Redesigning a minibinder against a metallopeptidase family protein

The target is a metallopeptidase family protein from an Acidobacteriota bacterium.

Target sequence: MRPREFEQLVEQALAELPDRFKSLIDNVAVVVEQEPDEEELLGLLRSEPPLPSQIVIYRGPILRIARNRRDAVRQIRETVIHELGHYFGLDDEGMAY

Starting binder: YRAGEPPEFRVDPSTLKNPELIVSFSFEDEDDDGPYRTVVELYRHTDEDGNEMRPALVYRVEQ

Predicted starting complex, target first:
């Protein structure tokens, strides 16, 4: 699967989230990278204030576990929700508690 | 996040101070054990001094 096609699946997964939920995360960017540095990570939350928080979705690891296109969309959705848990767990200074 | 790893951010709603449910939604999916439902909830809550904190995200799986 080409990177551009993978980005379309990310857009589809995000579109499946309810509008009320998406409005609560307006300040969070979702970005795609090809491979993590050291571990087989599906995603990562990057928080470097004053920059907006980023949810990184790793194409390589997700495609290695996805059974098909629909499963890839599901894996992306679950990854996004997982990283949003970290985002919501940050305190006022952006530190996880 | 590694596949199959329990979320570190999994919050037990009973541990939140002054909890109020903001939004709840779910997805229906299927794995090797059959259909399951993922439920996502956001709660408003406070710190010890009563100051509002970022919403807490509760994530759970039902079969």

Every structure and every change in binding here is predicted by a computational model, not measured.

Our first candidate is F27W, and it is predicted to bind on par with the starting design. On the binder's first strand, Phe27 lies against target Arg77 and Ile81, and tryptophan keeps both partners. The larger ring apparently fits without finding anything new to grip, so the starting design remains the current lead.

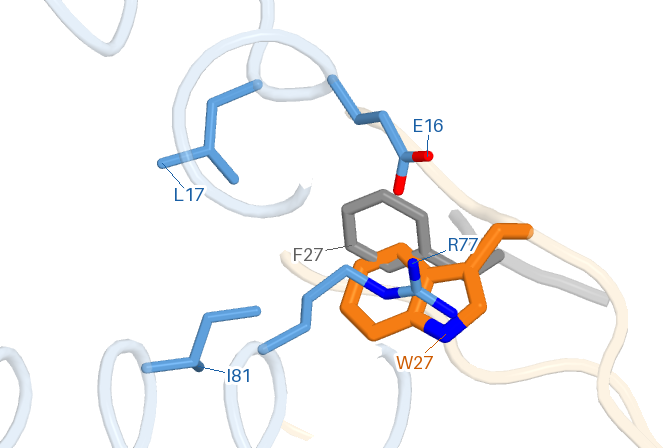
F27W, with the old side chain in gray, the new one in orange, and target Glu16, Leu17, Arg77 and Ile81 in blue. Dashes in these pictures mark polar contacts in a single prediction; the text follows the consensus of the predictions, so the two can differ.

Next is R54P, whose modelled interaction keeps the strength of the current lead. The binder's loop residue Arg54 hydrogen bonds to the backbone of target Tyr87 and rests against Tyr87, Phe88 and Leu90. Proline trades all this for a contact with target Tyr97. The arginine seems dispensable here, but with nothing gained, it stays.

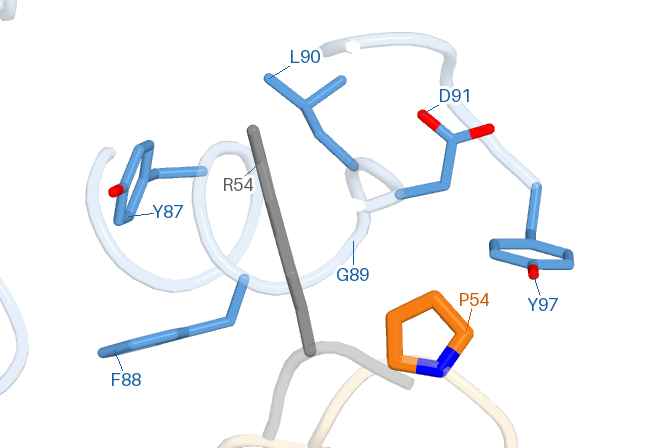
R54P beside target Tyr87, Phe88, Leu90 and Tyr97.

With Y1R in place, predicted binding is stronger than for the current lead. The binder's Tyr1 pairs its backbone with target Leu42 and Gly43 and nestles against Leu42, Thr79 and His82. Arginine preserves these contacts, and adds a salt bridge to target Glu78, hydrogen bonds to Gln75 and Thr79, and a bond from its backbone to Glu83. Its long stem probably replaces the ring's packing while its charged tip engages the polar helix. Y1R is carried forward.

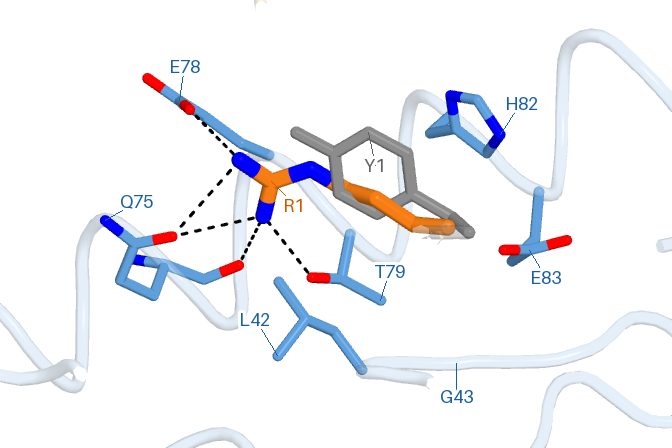
Y1R among target Leu42, Gly43, Gln75, Glu78, Thr79, His82 and Glu83.

Here's what V40E/R54Y does to this binder: it sharply lowers predicted affinity. Val40, on the binder's second strand, touches target Ile81, while binder Arg54 bonds to the target backbone at Tyr87 and Leu90. The variant cannot be placed reliably, so its contacts are unknown. A charge pressed against isoleucine is a plausible problem, though the tyrosine may share the blame. Neither is kept.

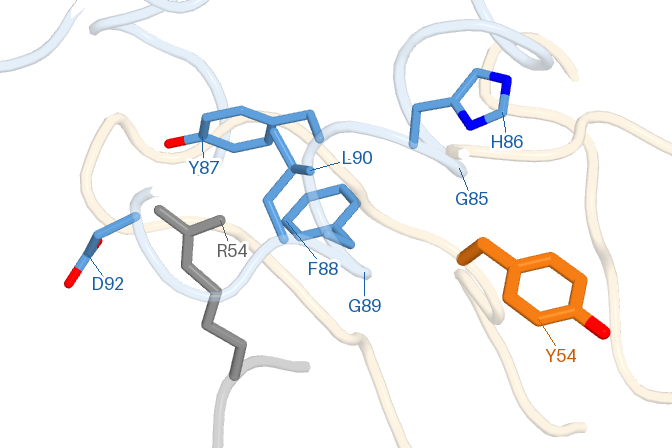
R54Y, with the variant laid onto the earlier design's pose, near target Tyr87, Phe88 and Leu90.

Now F27Y, which is predicted to bind more loosely than the current lead. The binder's ring still meets target Arg77 and Ile81, but loses the contact that Phe27 now makes with target Glu16. Binder Leu42 also comes away from target Phe21. Since tryptophan was tolerated earlier, the hydroxyl is a likelier culprit than bulk. Phenylalanine stays.

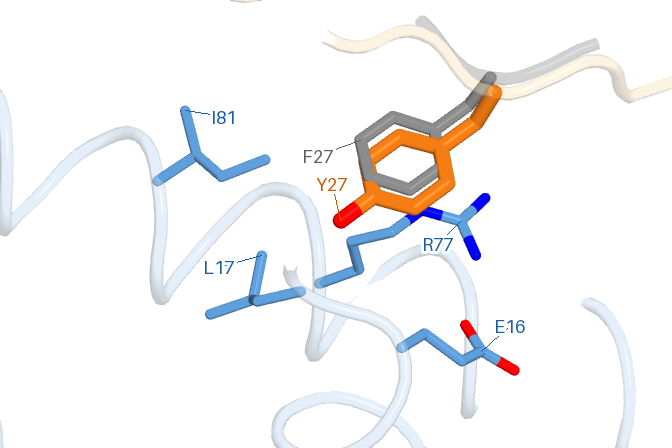
F27Y beside target Glu16, Leu17, Arg77 and Ile81.

With the current lead as the baseline, D29K greatly lowers computed affinity. Asp29, on the binder's first strand, sits against target Arg74. Lysine instead forms a salt bridge with target Glu78, and binder Arg1 loses its bond to the backbone of target Gln75. Perhaps lysine competes with Arg1 for that glutamate, or sits poorly near the target's Arg74 and Arg77. A new salt bridge need not be a net gain, and Asp29 remains.

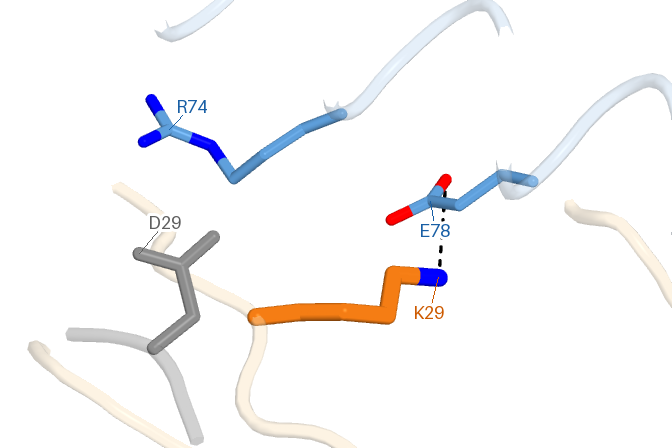
D29K with target Arg74 and Glu78.

The candidate R2H/F27Y comes out of the prediction as a looser binder than the current lead. Binder Arg2 normally forms a salt bridge with target Glu39. Here the pose shifts: His2 takes over the backbone pairing with target Leu42 and Gly43, and binder Arg1 moves across to Glu39. Binder Tyr27 again lacks the contact with target Glu16. Because F27Y is unfavorable alone, we cannot say what this slip in register costs. The pair is dropped.

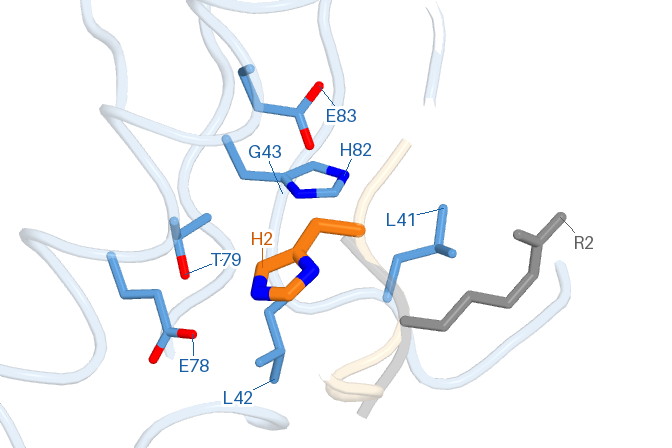
R2H among target Leu42, Gly43, Thr79, His82 and Glu83.

The modelled interaction made by R10Y/R54Y loses strength against the current lead. Binder position 10, in a loop, has no lasting target contact with either side chain. At binder position 54, tyrosine still touches target Leu90 but gives up Phe88 and the hydrogen bonds to the target backbone. That could contribute, although proline also shed backbone bonding without penalty, so the cause is unsettled. Both arginines stay.

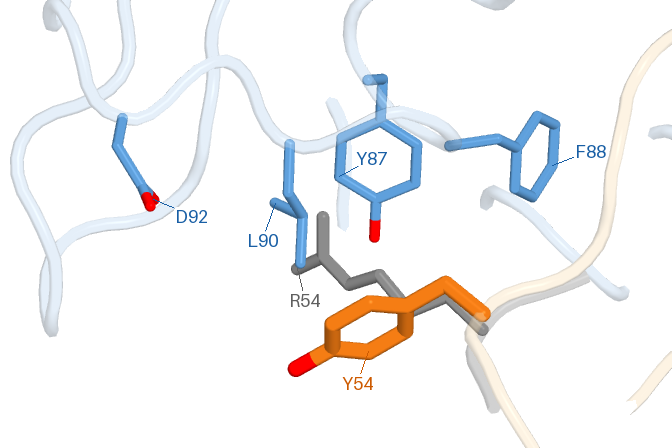
R54Y near target Tyr87, Phe88, Leu90 and Asp92.

With R2K/R10H in place, expected binding is about the same as for the current lead. Lysine at binder position 2 preserves the salt bridge to target Glu39, and binder His10, like the arginine before it, has no regular partner. A positive charge may be enough at position 2. The current lead is unchanged.

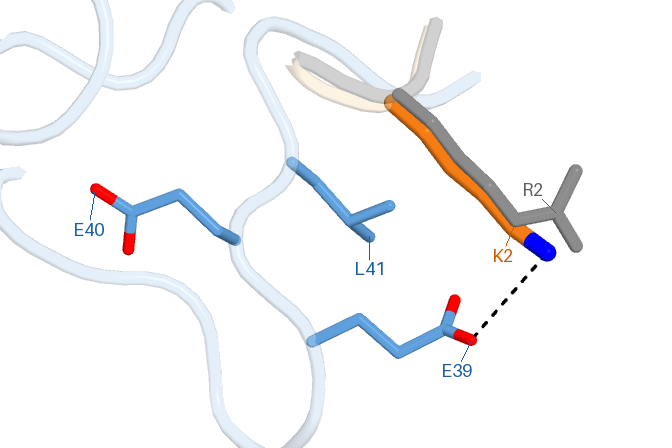
R2K beside target Glu39, Glu40 and Leu41.

What does R1Q/R54Y do to this binder? It lowers predicted affinity by a wide margin. No trustworthy arrangement of the complex emerges, so we can only reason from what is removed. Glutamine cannot reproduce binder Arg1's salt bridge to target Glu78, and tyrosine replaces the arginine that holds the target backbone at Tyr87 and Leu90. Disturbing both sites may be too much, and the candidate is set aside.

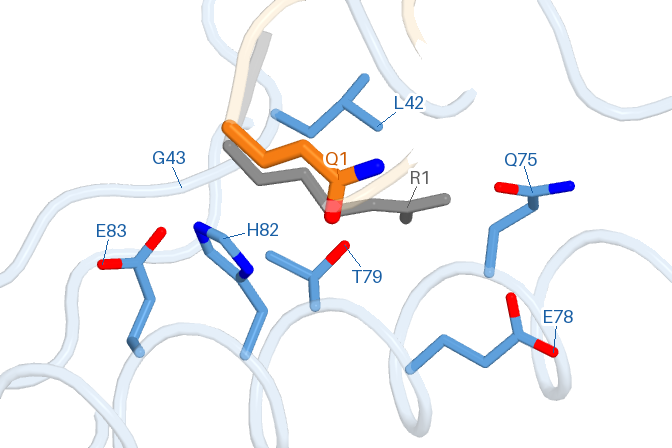
R1Q with target Leu42, Gly43, Gln75, Glu78, Thr79 and His82.

For the binder in complex with the target, L42F/P55I is predicted to be a strongly affinity-reducing change. In the current lead, Leu42 on the binder's second strand fits against target Phe21, Leu24 and Phe88, and binder Pro55 also leans on Phe88. The variant has no dependable placement. Phenylalanine might crowd this hydrophobic patch, or losing proline might loosen its loop. Neither substitution goes forward.

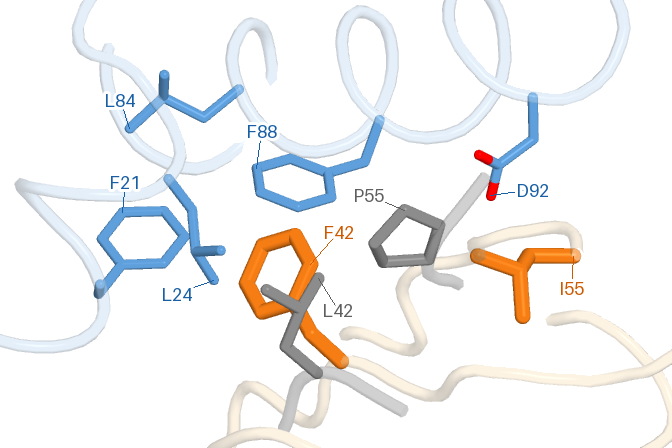
L42F/P55I near target Phe21, Leu24, Leu84 and Phe88.

Taking the current lead as the baseline, Y36F/L57M leaves computed affinity about level. Binder position 36 only grazes target Arg74 with either ring. On the binder's third strand, Leu57 contacts target Phe21, Gly85 and Phe88; methionine keeps the latter pair and exchanges Phe21 for Ile81 and Leu84. This looks like an even trade of hydrophobic contacts, and the current lead stands.

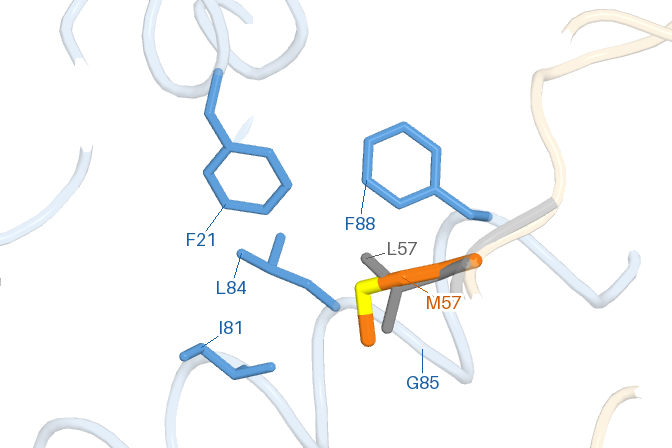
L57M among target Phe21, Ile81, Leu84, Gly85 and Phe88.

Next comes F25L/R54Y, predicted to bind far more loosely than the current lead. Phe25, on the binder's first strand, covers target Leu17, Pro18 and Phe21, and a smaller leucine may not span that surface. But the variant's position on the target is uncertain, and binder Arg54 is replaced too, so we cannot assign the loss to the ring alone. The pair is discarded.

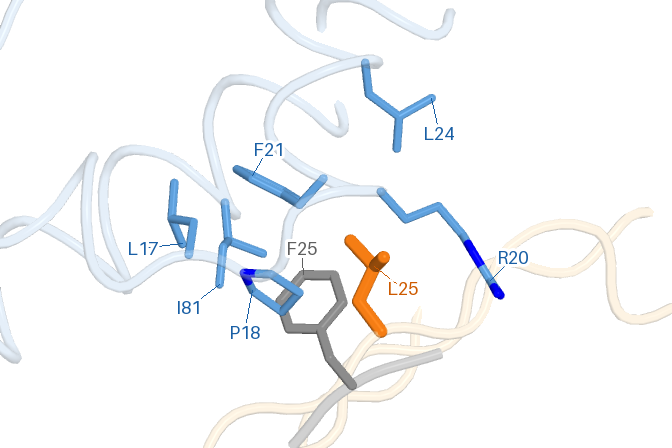
F25L near target Leu17, Pro18, Arg20 and Phe21.

The modelled interaction made by N18G/A56V gains strength over the current lead. Neither binder position, 18 in a loop or 56 on the third strand, holds a contact with the target before or after. The differences appear elsewhere: binder Pro7 meets target Glu78 and bonds through its backbone to His82, which binder Phe9 now touches too. Meanwhile, binder Arg1 lets go of target Gln75, and binder Leu42 of target Phe21. Glycine may ease a turn and valine suits a strand, so the benefit could come through the binder's shape. Both are carried forward, their separate shares unknown.

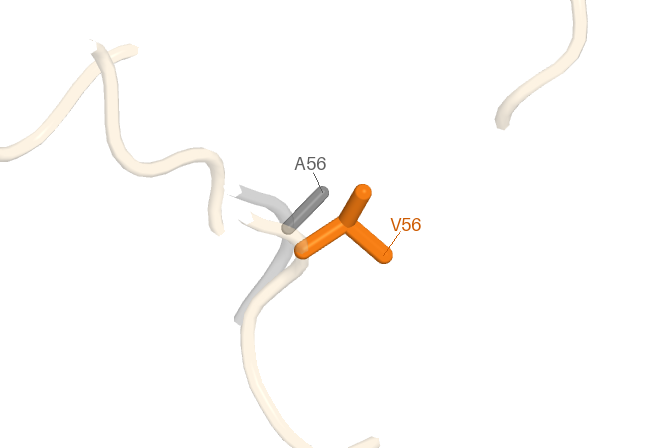
A56V, with no target residue close enough to be drawn.

With S14A/R37Y in place, predicted binding is weaker than for this new lead. These binder positions, in a loop and on the second strand, also lack persistent target contacts before and after. Yet the newly gained contacts of binder Pro7 and Phe9 disappear, even as Arg1 regains target Gln75. That suggests another indirect effect on the binder's opening loop. Neither substitution is retained.

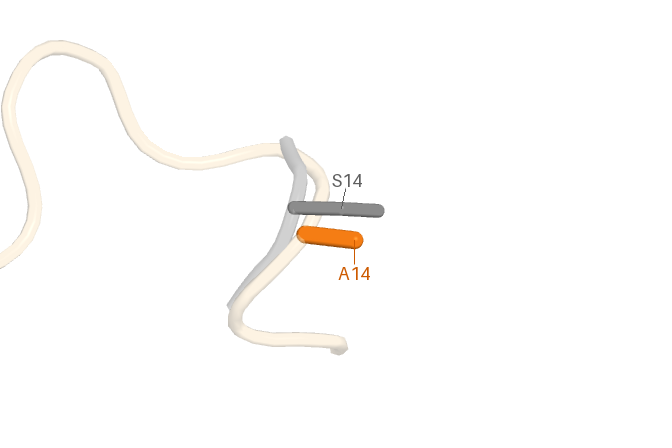
S14A, with no target residue near enough to show.

Here's what R1M/R54P does: it cuts expected affinity steeply. Methionine preserves the backbone bonds and packing of binder Arg1, but loses the salt bridge to target Glu78 and the hydrogen bond to Thr79. Binder Pro54 merely brushes target Phe88, without arginine's bonds to the target backbone. R54P alone was neutral in the starting design, which points toward position 1, although the background has since changed. The current lead holds.

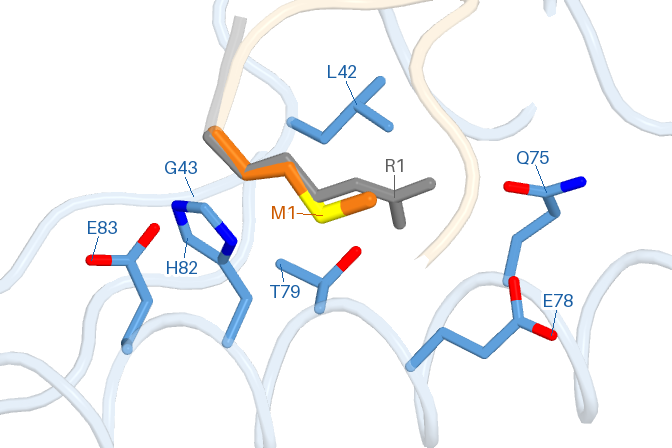
R1M among target Leu42, Gly43, Glu78, Thr79, His82 and Glu83.

In the modelled complex, P6Y/D29P is a strongly affinity-reducing change. Binder loop position 6 goes from skimming target His82 to skimming Glu78. Binder Asp29, which in the current lead touches target Arg74 and forms a salt bridge with Arg77, becomes a proline with no stable partner. Binder Ala3 also loses its backbone pairing with target Glu40. Proline removes a charge and may distort the strand, though the change at position 6 could matter too. The pair is not kept.

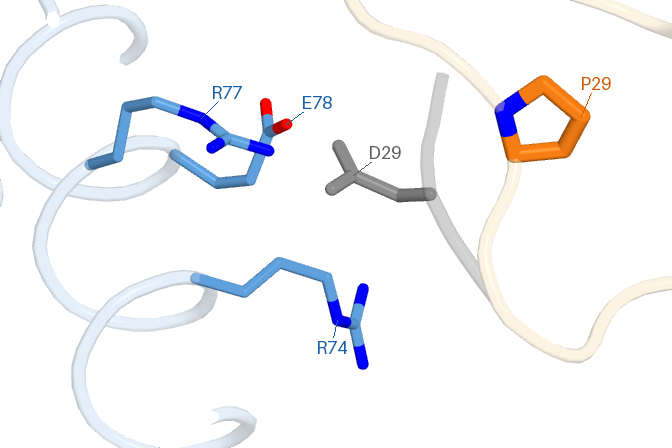
D29P beside target Arg74, Arg77 and Glu78.

The best design overall therefore carries Y1R/N18G/A56V. It is predicted to bind far better than the starting design, with moderate confidence in the modelled interface.

Final binder: RRAGEPPEFRVDPSTLKGPELIVSFSFEDEDDDGPYRTVVELYRHTDEDGNEMRPVLVYRVEQ

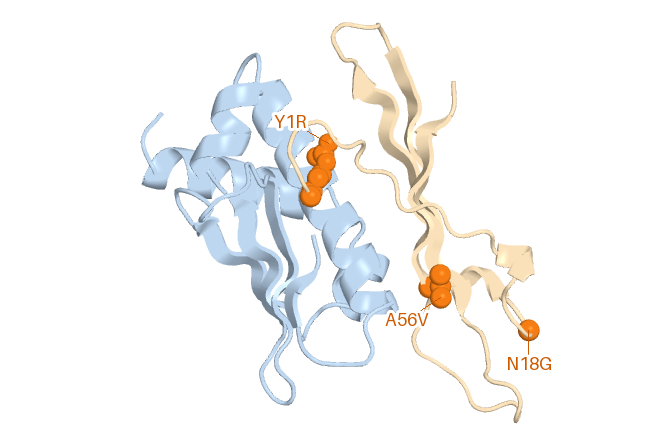
The whole final complex, with the target pale blue, the binder pale orange, and the Y1R/N18G/A56V substitutions as orange spheres.

So what does this target want? The predictions favor a binder terminus that pairs its backbone with target Glu40, Leu42 and Gly43. They favor arginine at binder position 1, reaching target Glu78 and Thr79, and arginine or lysine at position 2, facing target Glu39. Aspartate is preferred at binder position 29, beside target Arg74 and Arg77.

They also favor keeping a hydrophobic face, built from binder Phe25, Phe27, Val40, Leu42, Pro55 and Leu57, against the target surface around Phe21, Ile81 and Phe88. Tryptophan at 27 and methionine at 57 appear tolerable. Away from the interface, binder Gly18 and Val56 are favored together, possibly because they help seat Pro7 and Phe9 against target His82.

The predictions argue most directly against tyrosine at binder position 27 and lysine at 29. The other warnings come only from paired substitutions: glutamine or methionine at 1, leucine at 25, proline at 29, a charge at 40, phenylalanine at 42 with isoleucine at 55, and tyrosine at 54, which fares poorly in every pairing but is never tried alone.